The target was a DUF4376 domain-containing protein, possibly a single domain of it, and the binder was a nanobody.

Target sequence: MIQHREDSIRGMRLERLGIQPPADWNDVEQVRAVKKQEIGAECSAAIYAGVDVGGSHYSLTEHDQTELMAQAQTVKEGAAAVPYHADGELCRMYPAEEFTALAQAATAHVFYHRTYCNHVNAWISRADLAELDSIKYGAELPADLKKSMAAIIAAAGGGDGA

Starting nanobody: QVQLQESGGGLVQAGGSLRLTCALSERARLFAAYGWFRQPPGKEREFVASLSSTGRYTHYTDSVKGRFTISRDNAENTLYLQMNSLKTEDTAVYYCAAGYNRYGTTPELYKYWGQGTQVTVSS

In silico complex, binder last:
Amino acid sequence: MIQHREDSIRGMRLERLGIQPPADWNDVEQVRAVKKQEIGAECSAAIYAGVDVGGSHYSLTEHDQTELMAQAQTVKEGAAAVPYHADGELCRMYPAEEFTALAQAATAHVFYHRTYCNHVNAWISRADLAELDSIKYGAELPADLKKSMAAIIAAAGGGDGA
Amino acid sequence: QVQLQESGGGLVQAGGSLRLTCALSERARLFAAYGWFRQPPGKEREFVASLSSTGRYTHYTDSVKGRFTISRDNAENTLYLQMNSLKTEDTAVYYCAAGYNRYGTTPELYKYWGQGTQVTVSS
Repeated sequence: MIQHREDSIRGMRLERLGIQPPADWNDVEQVRAVKKQEIGAECSAAIYAGVDVGGSHYSLTEHDQTELMAQAQTVKEGAAAVPYHADGELCRMYPAEEFTALAQAATAHVFYHRTYCNHVNAWISRADLAELDSIKYGAELPADLKKSMAAIIAAAGGGDGA
Repeated sequence: QVQLQESGGGLVQAGGSLRLTCALSERARLFAAYGWFRQPPGKEREFVASLSSTGRYTHYTDSVKGRFTISRDNAENTLYLQMNSLKTEDTAVYYCAAGYNRYGTTPELYKYWGQGTQVTVSS
């Protein structure tokens, strides 16, 4: 009784996200697949929300990521400055050092969320129906997955800001 | 130059409070994350707290939640760690750090470091 009403509410919420609800809410594999889609959408939203660098905010939509990487490449090729802008600010020339710091922060942000989402997907793949209800974007990972993610983040984040 | 300088360490009785200050050079303002780490006697450096450059995101290690507060002034040149209800286990050299990853809690994710300030909590 309560389960069927919850399933209907969950189904409507998923449809608003553009995600087809499971045909059988008691089939753990169907529920896992839908949960992975939901978590993936939330991961994308977190990435697109962007980063705070130097007191300014930078959205990271797909277009933003492409433009940022193109300008980062221009800096790598020797440009002393590149044009860019923070959200709500006029476009200006960013010195190479400043833009490199922004590009590194953006890369770390994207990598963090992709890695977190990857570990949440591993958690989903092993969770039973009851545990699946507790898995939300931002939830603390189980101990073993938390360690795994921390090690990967540490290994990736050791680069220079130059 | 990127420089971080800690101050405010000292000897304090258990249950007391202490405020650490980290002076950030002008170039230290370019990072996405600022953090405090500590190194207890005979142990490896461990994460304490972190703050995003705008202050929107904070993270604390479990043992300090509710007792320590990381903050930054409006000019964003100074990072603080307010330490309340201090315990003898909080005795350590405290380091401030700056880096590019606001989600990371390991020292390897922070590129620049201060020289450290000693905090000693006596019983």

The site combined a strand-and-loop segment of the target, Gly50 to Ser56, with neighboring helices. Initially, the nanobody's CDR2 met target Asp52 through Ser53, Thr54 and Arg56, while CDR3 laid Tyr100, Asn101, Tyr103 and Leu109 against the helices. Numbering is sequential along each chain and follows no antibody scheme, and all substitutions are in the nanobody. The structures were modeled, so every effect on binding is a prediction rather than a measurement.

Tyr100→Phe in CDR3 left predicted affinity about level. The tyrosine had rested on target Ala101 and Gln104 and hydrogen-bonded to the latter. Phenylalanine gave up that bond but kept the packing and extended it to target Ala105, suggesting that the hydroxyl was dispensable. The starting sequence remained the working design.

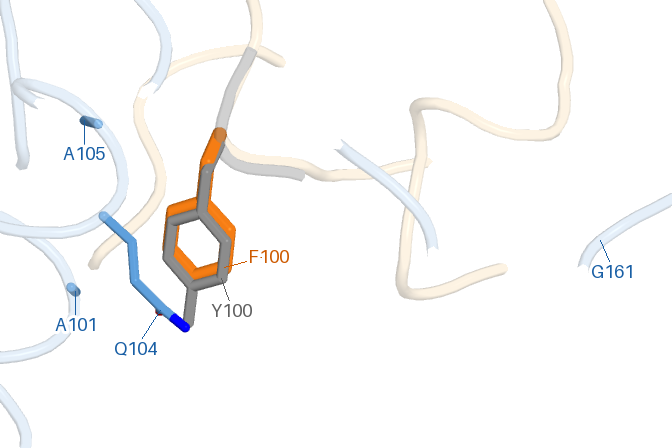
Tyr100→Phe beside target Ala101, Gln104 and Ala105, with the old side chain gray, the new one orange and target residues blue. Each close-up shows one of several predicted models, with close polar atoms joined by dashes; only those that persist from model to model count as bonds in the text.

With Ser53→Glu in CDR2, predicted affinity fell. Serine had hydrogen-bonded to the backbone of target Asp52, whereas the mutant could not be placed reliably. A longer, negative side chain may have been a poor fit beside that aspartate.

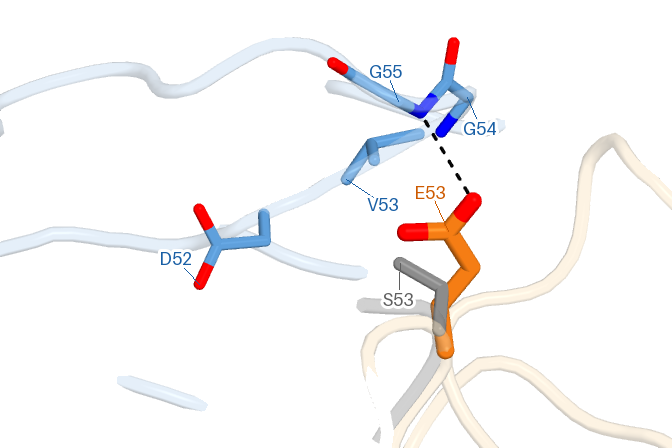
Ser53→Glu with target Asp52, Val53, Gly54 and Gly55.

Gly104→Arg in CDR3 was expected to be a weaker binder. The glycine had no consistent contact with the target, and the mutant's position was uncertain, so contacts did not explain the result. The loop may have needed glycine's backbone freedom.

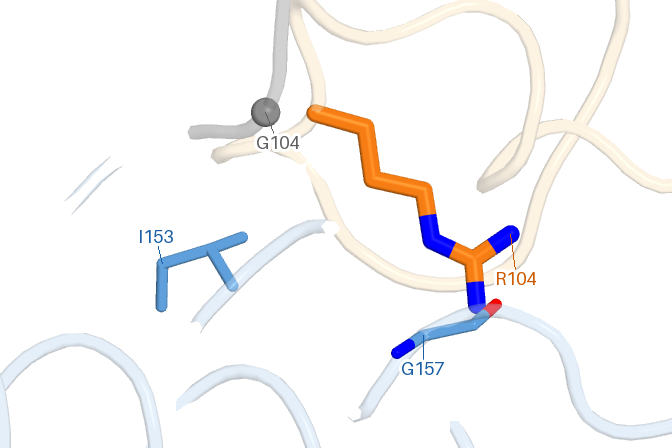
Gly104→Arg laid onto the earlier design's pose, near target Ile153 and Gly157.

Arg102→Glu in CDR3 scored about the same and was set aside. Arginine had only grazed target His109 and His113. Glutamate leaned on target Val51 and hydrogen-bonded to the Asp52 backbone, but also brought its charge near that aspartate. Elsewhere, nanobody Tyr103 lost its bond to target His113 while other packing shifted, so benefits and costs may have canceled.

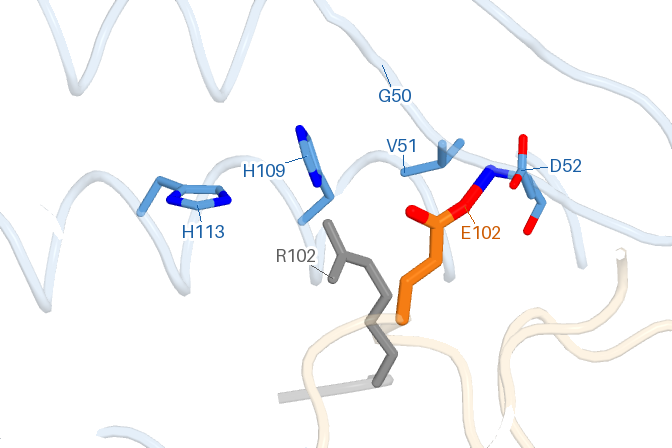
Arg102→Glu with target Val51, Asp52, His109 and His113.

Phe31→Leu in CDR1 gave a predicted gain and became the working design. Phenylalanine had hardly reached target Gly54, but with leucine the two backbones formed a hydrogen bond. Nanobody Tyr103 also settled against target His109. Because the new bond involved only main-chain atoms, the smaller side chain probably helped indirectly, by letting the loop sit more favorably.

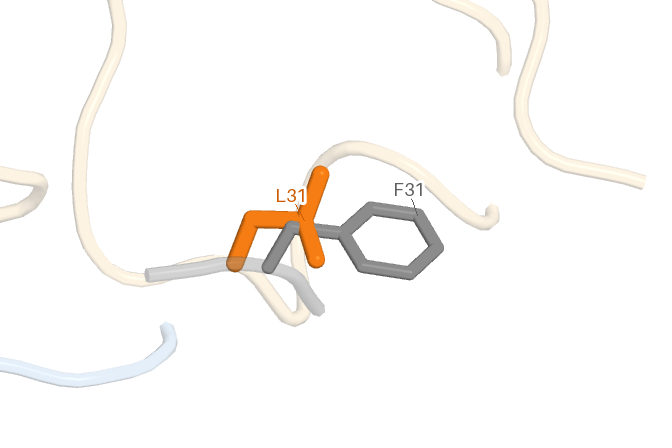
Phe31→Leu, with no target residue close enough to be drawn.

Ala28→Ser/Leu31→Arg, both in CDR1, brought a large predicted loss. Ala28 had made no lasting contact, while Leu31 had supplied the backbone bond to target Gly54. No dependable binding geometry emerged. A long, charged residue might have unsettled that pairing, but the two substitutions were not tested apart.

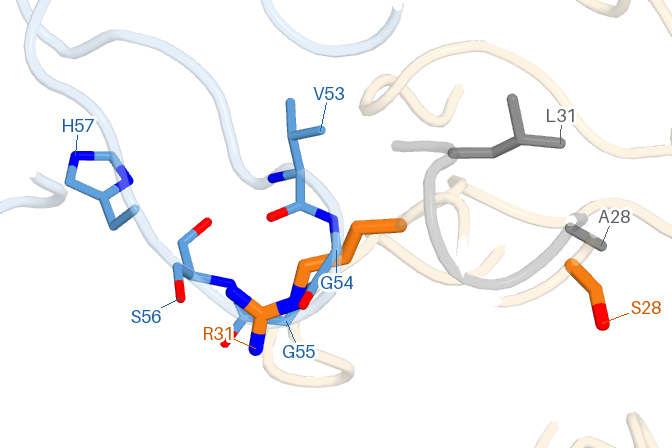
Ala28→Ser/Leu31→Arg laid onto the earlier design's pose, near target Val53 through His57.

Ser53→Tyr was far inferior by the score. In the working design, this serine hydrogen-bonded to the target backbone from Asp52 through Gly55, and the mutant had no convincing placement. As with glutamate, the likely difficulty was fitting a larger side chain so close to the target's main chain.

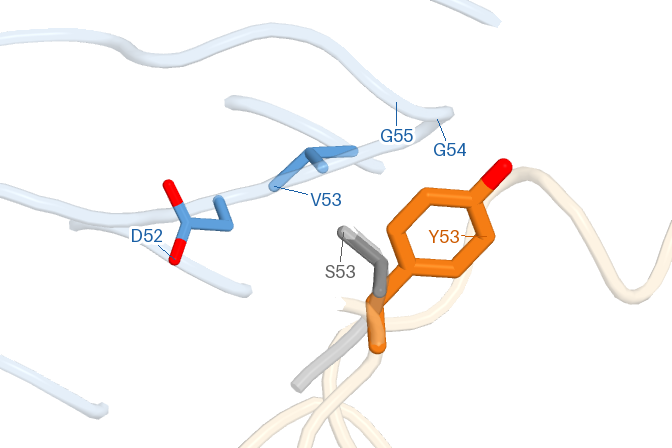
Ser53→Tyr with target Asp52, Val53, Gly54 and Gly55.

For Ser53→Thr/Thr54→Asn, predicted affinity fell sharply. Alongside the serine's backbone bonds, nanobody Thr54 had hydrogen-bonded to target Asp52 and nestled against it and Gly55. Both replacements could still form hydrogen bonds, yet the model found no reliable arrangement. This suggested that precise shape mattered here, although neither substitution could be blamed individually.

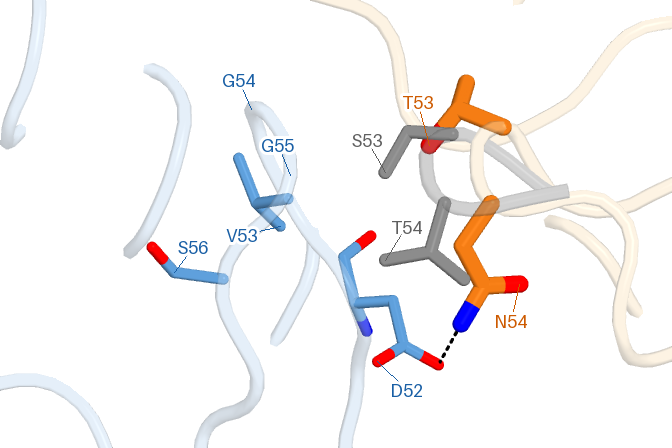
Ser53→Thr/Thr54→Asn with target Asp52 through Ser56.

Tyr57→Arg in CDR2 was expected to be a much weaker binder. Tyrosine had only brushed target Asp52, and although arginine offered a complementary charge, the mutant's docking was uncertain. So light a contact did not explain the result; the ring may have helped support CDR2.

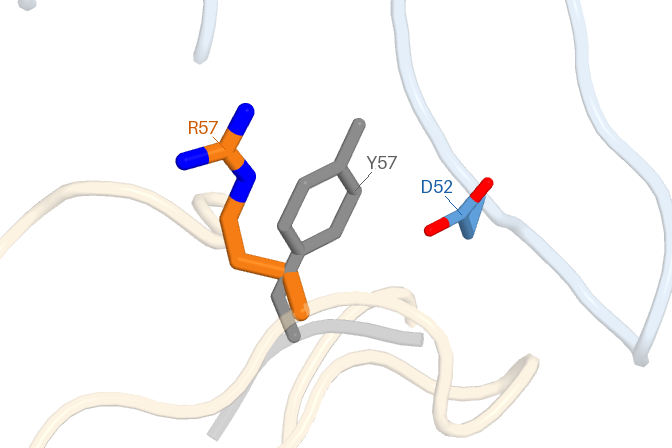
Tyr57→Arg beside target Asp52.

Tyr103→Phe in CDR3 produced a predicted loss. Both rings lay against target His109, Tyr112 and His113, and the tyrosine's initial hydrogen bonds to the histidines were already absent from the working design. The visible difference was remote: nanobody Leu31 lost its backbone bond to target Gly54. Local contacts offered no explanation.

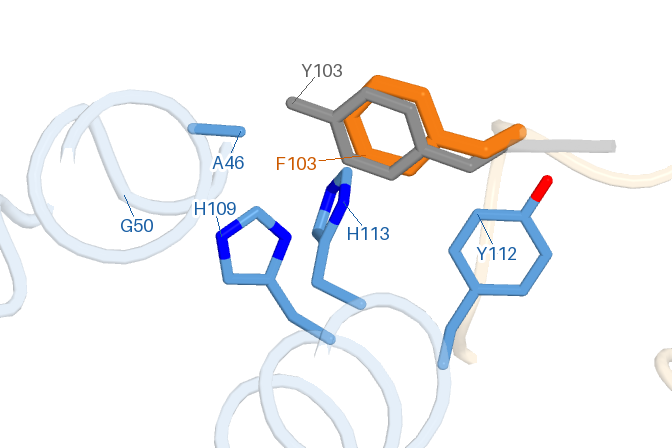
Tyr103→Phe with target His109, Tyr112 and His113.

After Ala32→Ile in CDR1, predicted affinity fell steeply. Alanine had sat at the edge of contact with target Asp52, Val53 and Ala105, and the mutant could not be positioned with confidence. There was probably too little room between strand and helix for a larger, branched side chain.

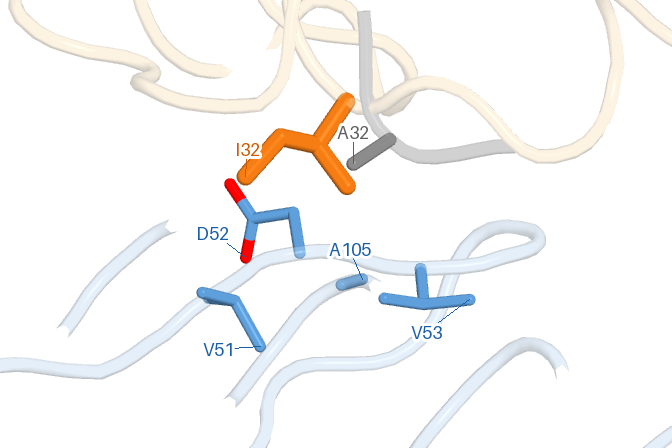
Ala32→Ile with target Val51, Asp52, Val53 and Ala105.

Lys111→Tyr in CDR3 led to a large predicted loss. Lysine had made only glancing contact with target Asp160, and the mutant lacked a well-defined binding mode. Charge attraction or the shape of CDR3 may have suffered, but the contacts did not establish a cause.

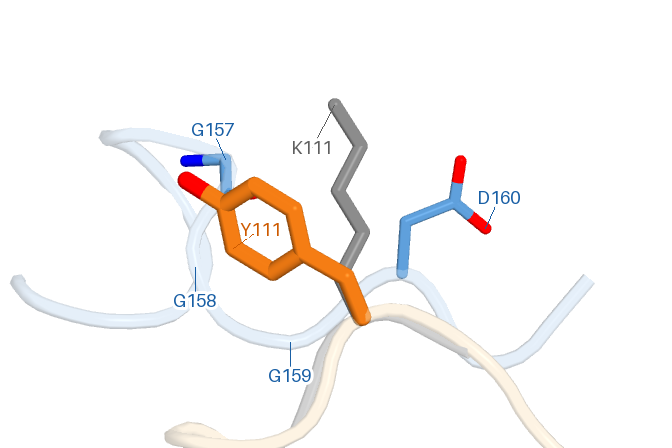
Lys111→Tyr laid onto the earlier design's pose, near target Gly157 through Asp160.

Arg56→His/Arg102→Tyr was superior by the score and was carried forward. Nanobody Arg56, initially salt-bridged to target Asp52, by now only skimmed it and His57, and histidine was similarly peripheral. Arg102 had no stable contact, whereas tyrosine lay across target Val51 and Asp52 and hydrogen-bonded to the Asp52 backbone, much as glutamate had but without the like charge.

Nearby, nanobody Ala32 closed onto target Val53, and nanobody Ser52 gained a hydrogen bond to target Asp52 as Ser53 lost its bond to that residue's backbone. Tyr102 was a plausible contributor, but the gain belonged to the pair.

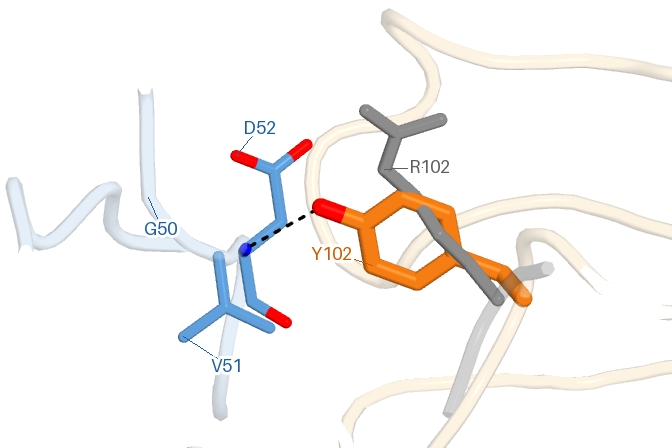
Arg102→Tyr with target Gly50, Val51 and Asp52.

Ser53→Asn/His56→Lys in CDR2 was expected to bind far more weakly. Serine had hydrogen-bonded to the backbone of target Val53, Gly54 and Gly55, while histidine scarcely met Asp52. The mutant yielded no trustworthy complex. This fitted the earlier losses on enlarging Ser53, though lysine could also have contributed.

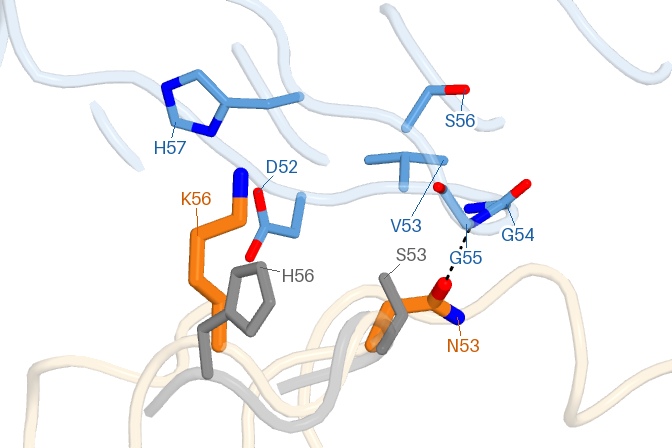
Ser53→Asn/His56→Lys with target Asp52 through His57.

With Tyr103→Ser, predicted affinity rose, and this mutant became the working design. Tyrosine had covered target His109, Tyr112 and His113, while serine touched only Tyr112. The contacts did not explain the gain. Since phenylalanine had also fared worse than tyrosine, albeit in an earlier background, a small polar residue may have suited this spot better than a ring.

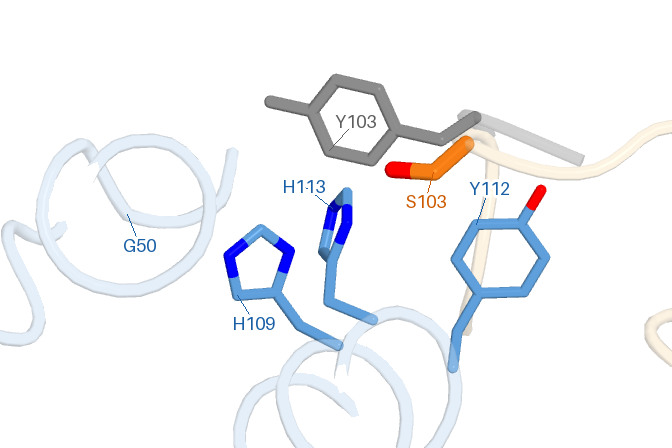
Tyr103→Ser with target His109, Tyr112 and His113.

Ala32→Ser/Tyr57→Arg was far inferior by the score. Nanobody Ser32 traded packing on target Val53 for a hydrogen bond to the Asp52 backbone, and Arg57 replaced ring packing on Asp52 with a salt bridge. Nanobody Ser103 also gained bonds to target His109 and His113, but Tyr102 lost its hold on target Val51 and Asp52. The added polar contacts apparently could not compensate for the lost fit. Arg57 had already been unfavorable alone, so the effect of Ser32 remained unclear.

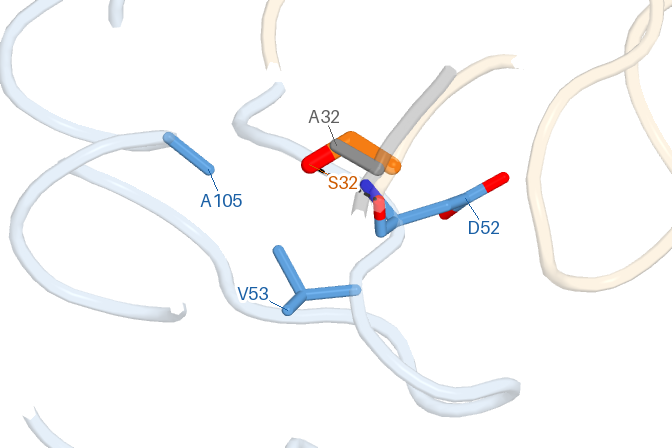
Ala32→Ser with target Asp52, Val53 and Ala105.

Leu30→Tyr in CDR1 caused a large predicted loss. Leucine had rested against target Glu97 and Glu98, presumably along the nonpolar parts of their side chains. The mutant's orientation was unresolved, perhaps because a larger, rigid ring could not sit there.

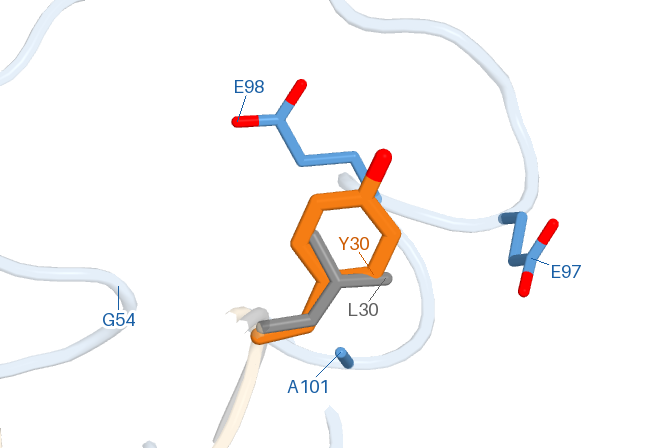
Leu30→Tyr with target Gly54, Glu97, Glu98 and Ala101.

The best design carried Phe31→Leu/Arg56→His/Arg102→Tyr/Tyr103→Ser. It was expected to be a much stronger binder than the starting nanobody, with moderate confidence in its modeled interface.

Final nanobody: QVQLQESGGGLVQAGGSLRLTCALSERARLLAAYGWFRQPPGKEREFVASLSSTGHYTHYTDSVKGRFTISRDNAENTLYLQMNSLKTEDTAVYYCAAGYNYSGTTPELYKYWGQGTQVTVSS

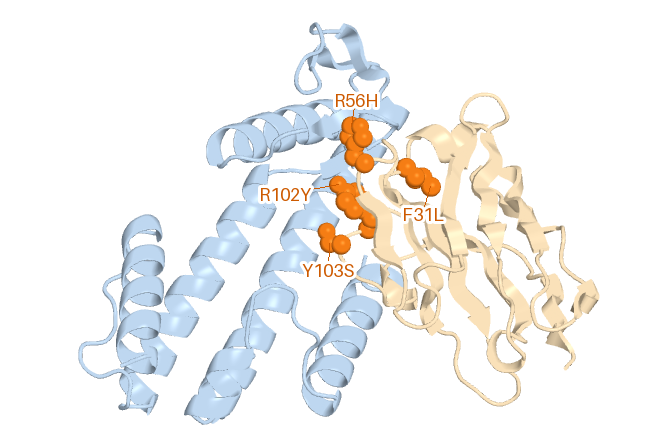
The final complex, with the target pale blue, the nanobody pale orange and side chains that differ from the start as orange spheres.

Overall, the predictions favored a close fit around target Val51 to Ser56. On the nanobody, that meant small hydroxyl-bearing side chains at Ser52, Ser53 and Thr54, a compact Ala32 against target Val53, and Leu31 with its backbone paired to target Gly54. Nanobody Tyr57 and Tyr102 provided uncharged rings against target Asp52.

On the helices, the models favored an aromatic residue at nanobody position 100 over target Ala101, Gln104 and Ala105, and serine at position 103 beside target Tyr112. Nanobody Leu30 and a salt bridge from Arg27 held the area around target Glu97, while nanobody Asn101, Glu108 and Leu109 covered the patch formed by target Tyr112, Ile153 and Ala154. Of these, only positions 30, 100 and 103 were varied.

The predictions argued against enlarging nanobody Leu30, Ala32 or Ser53, and for keeping Gly104 and Lys111 despite their sparse contacts. They also discouraged trading the ring of nanobody Tyr57 for a salt bridge to target Asp52, where snug packing and neutral hydrogen bonds appeared to serve better.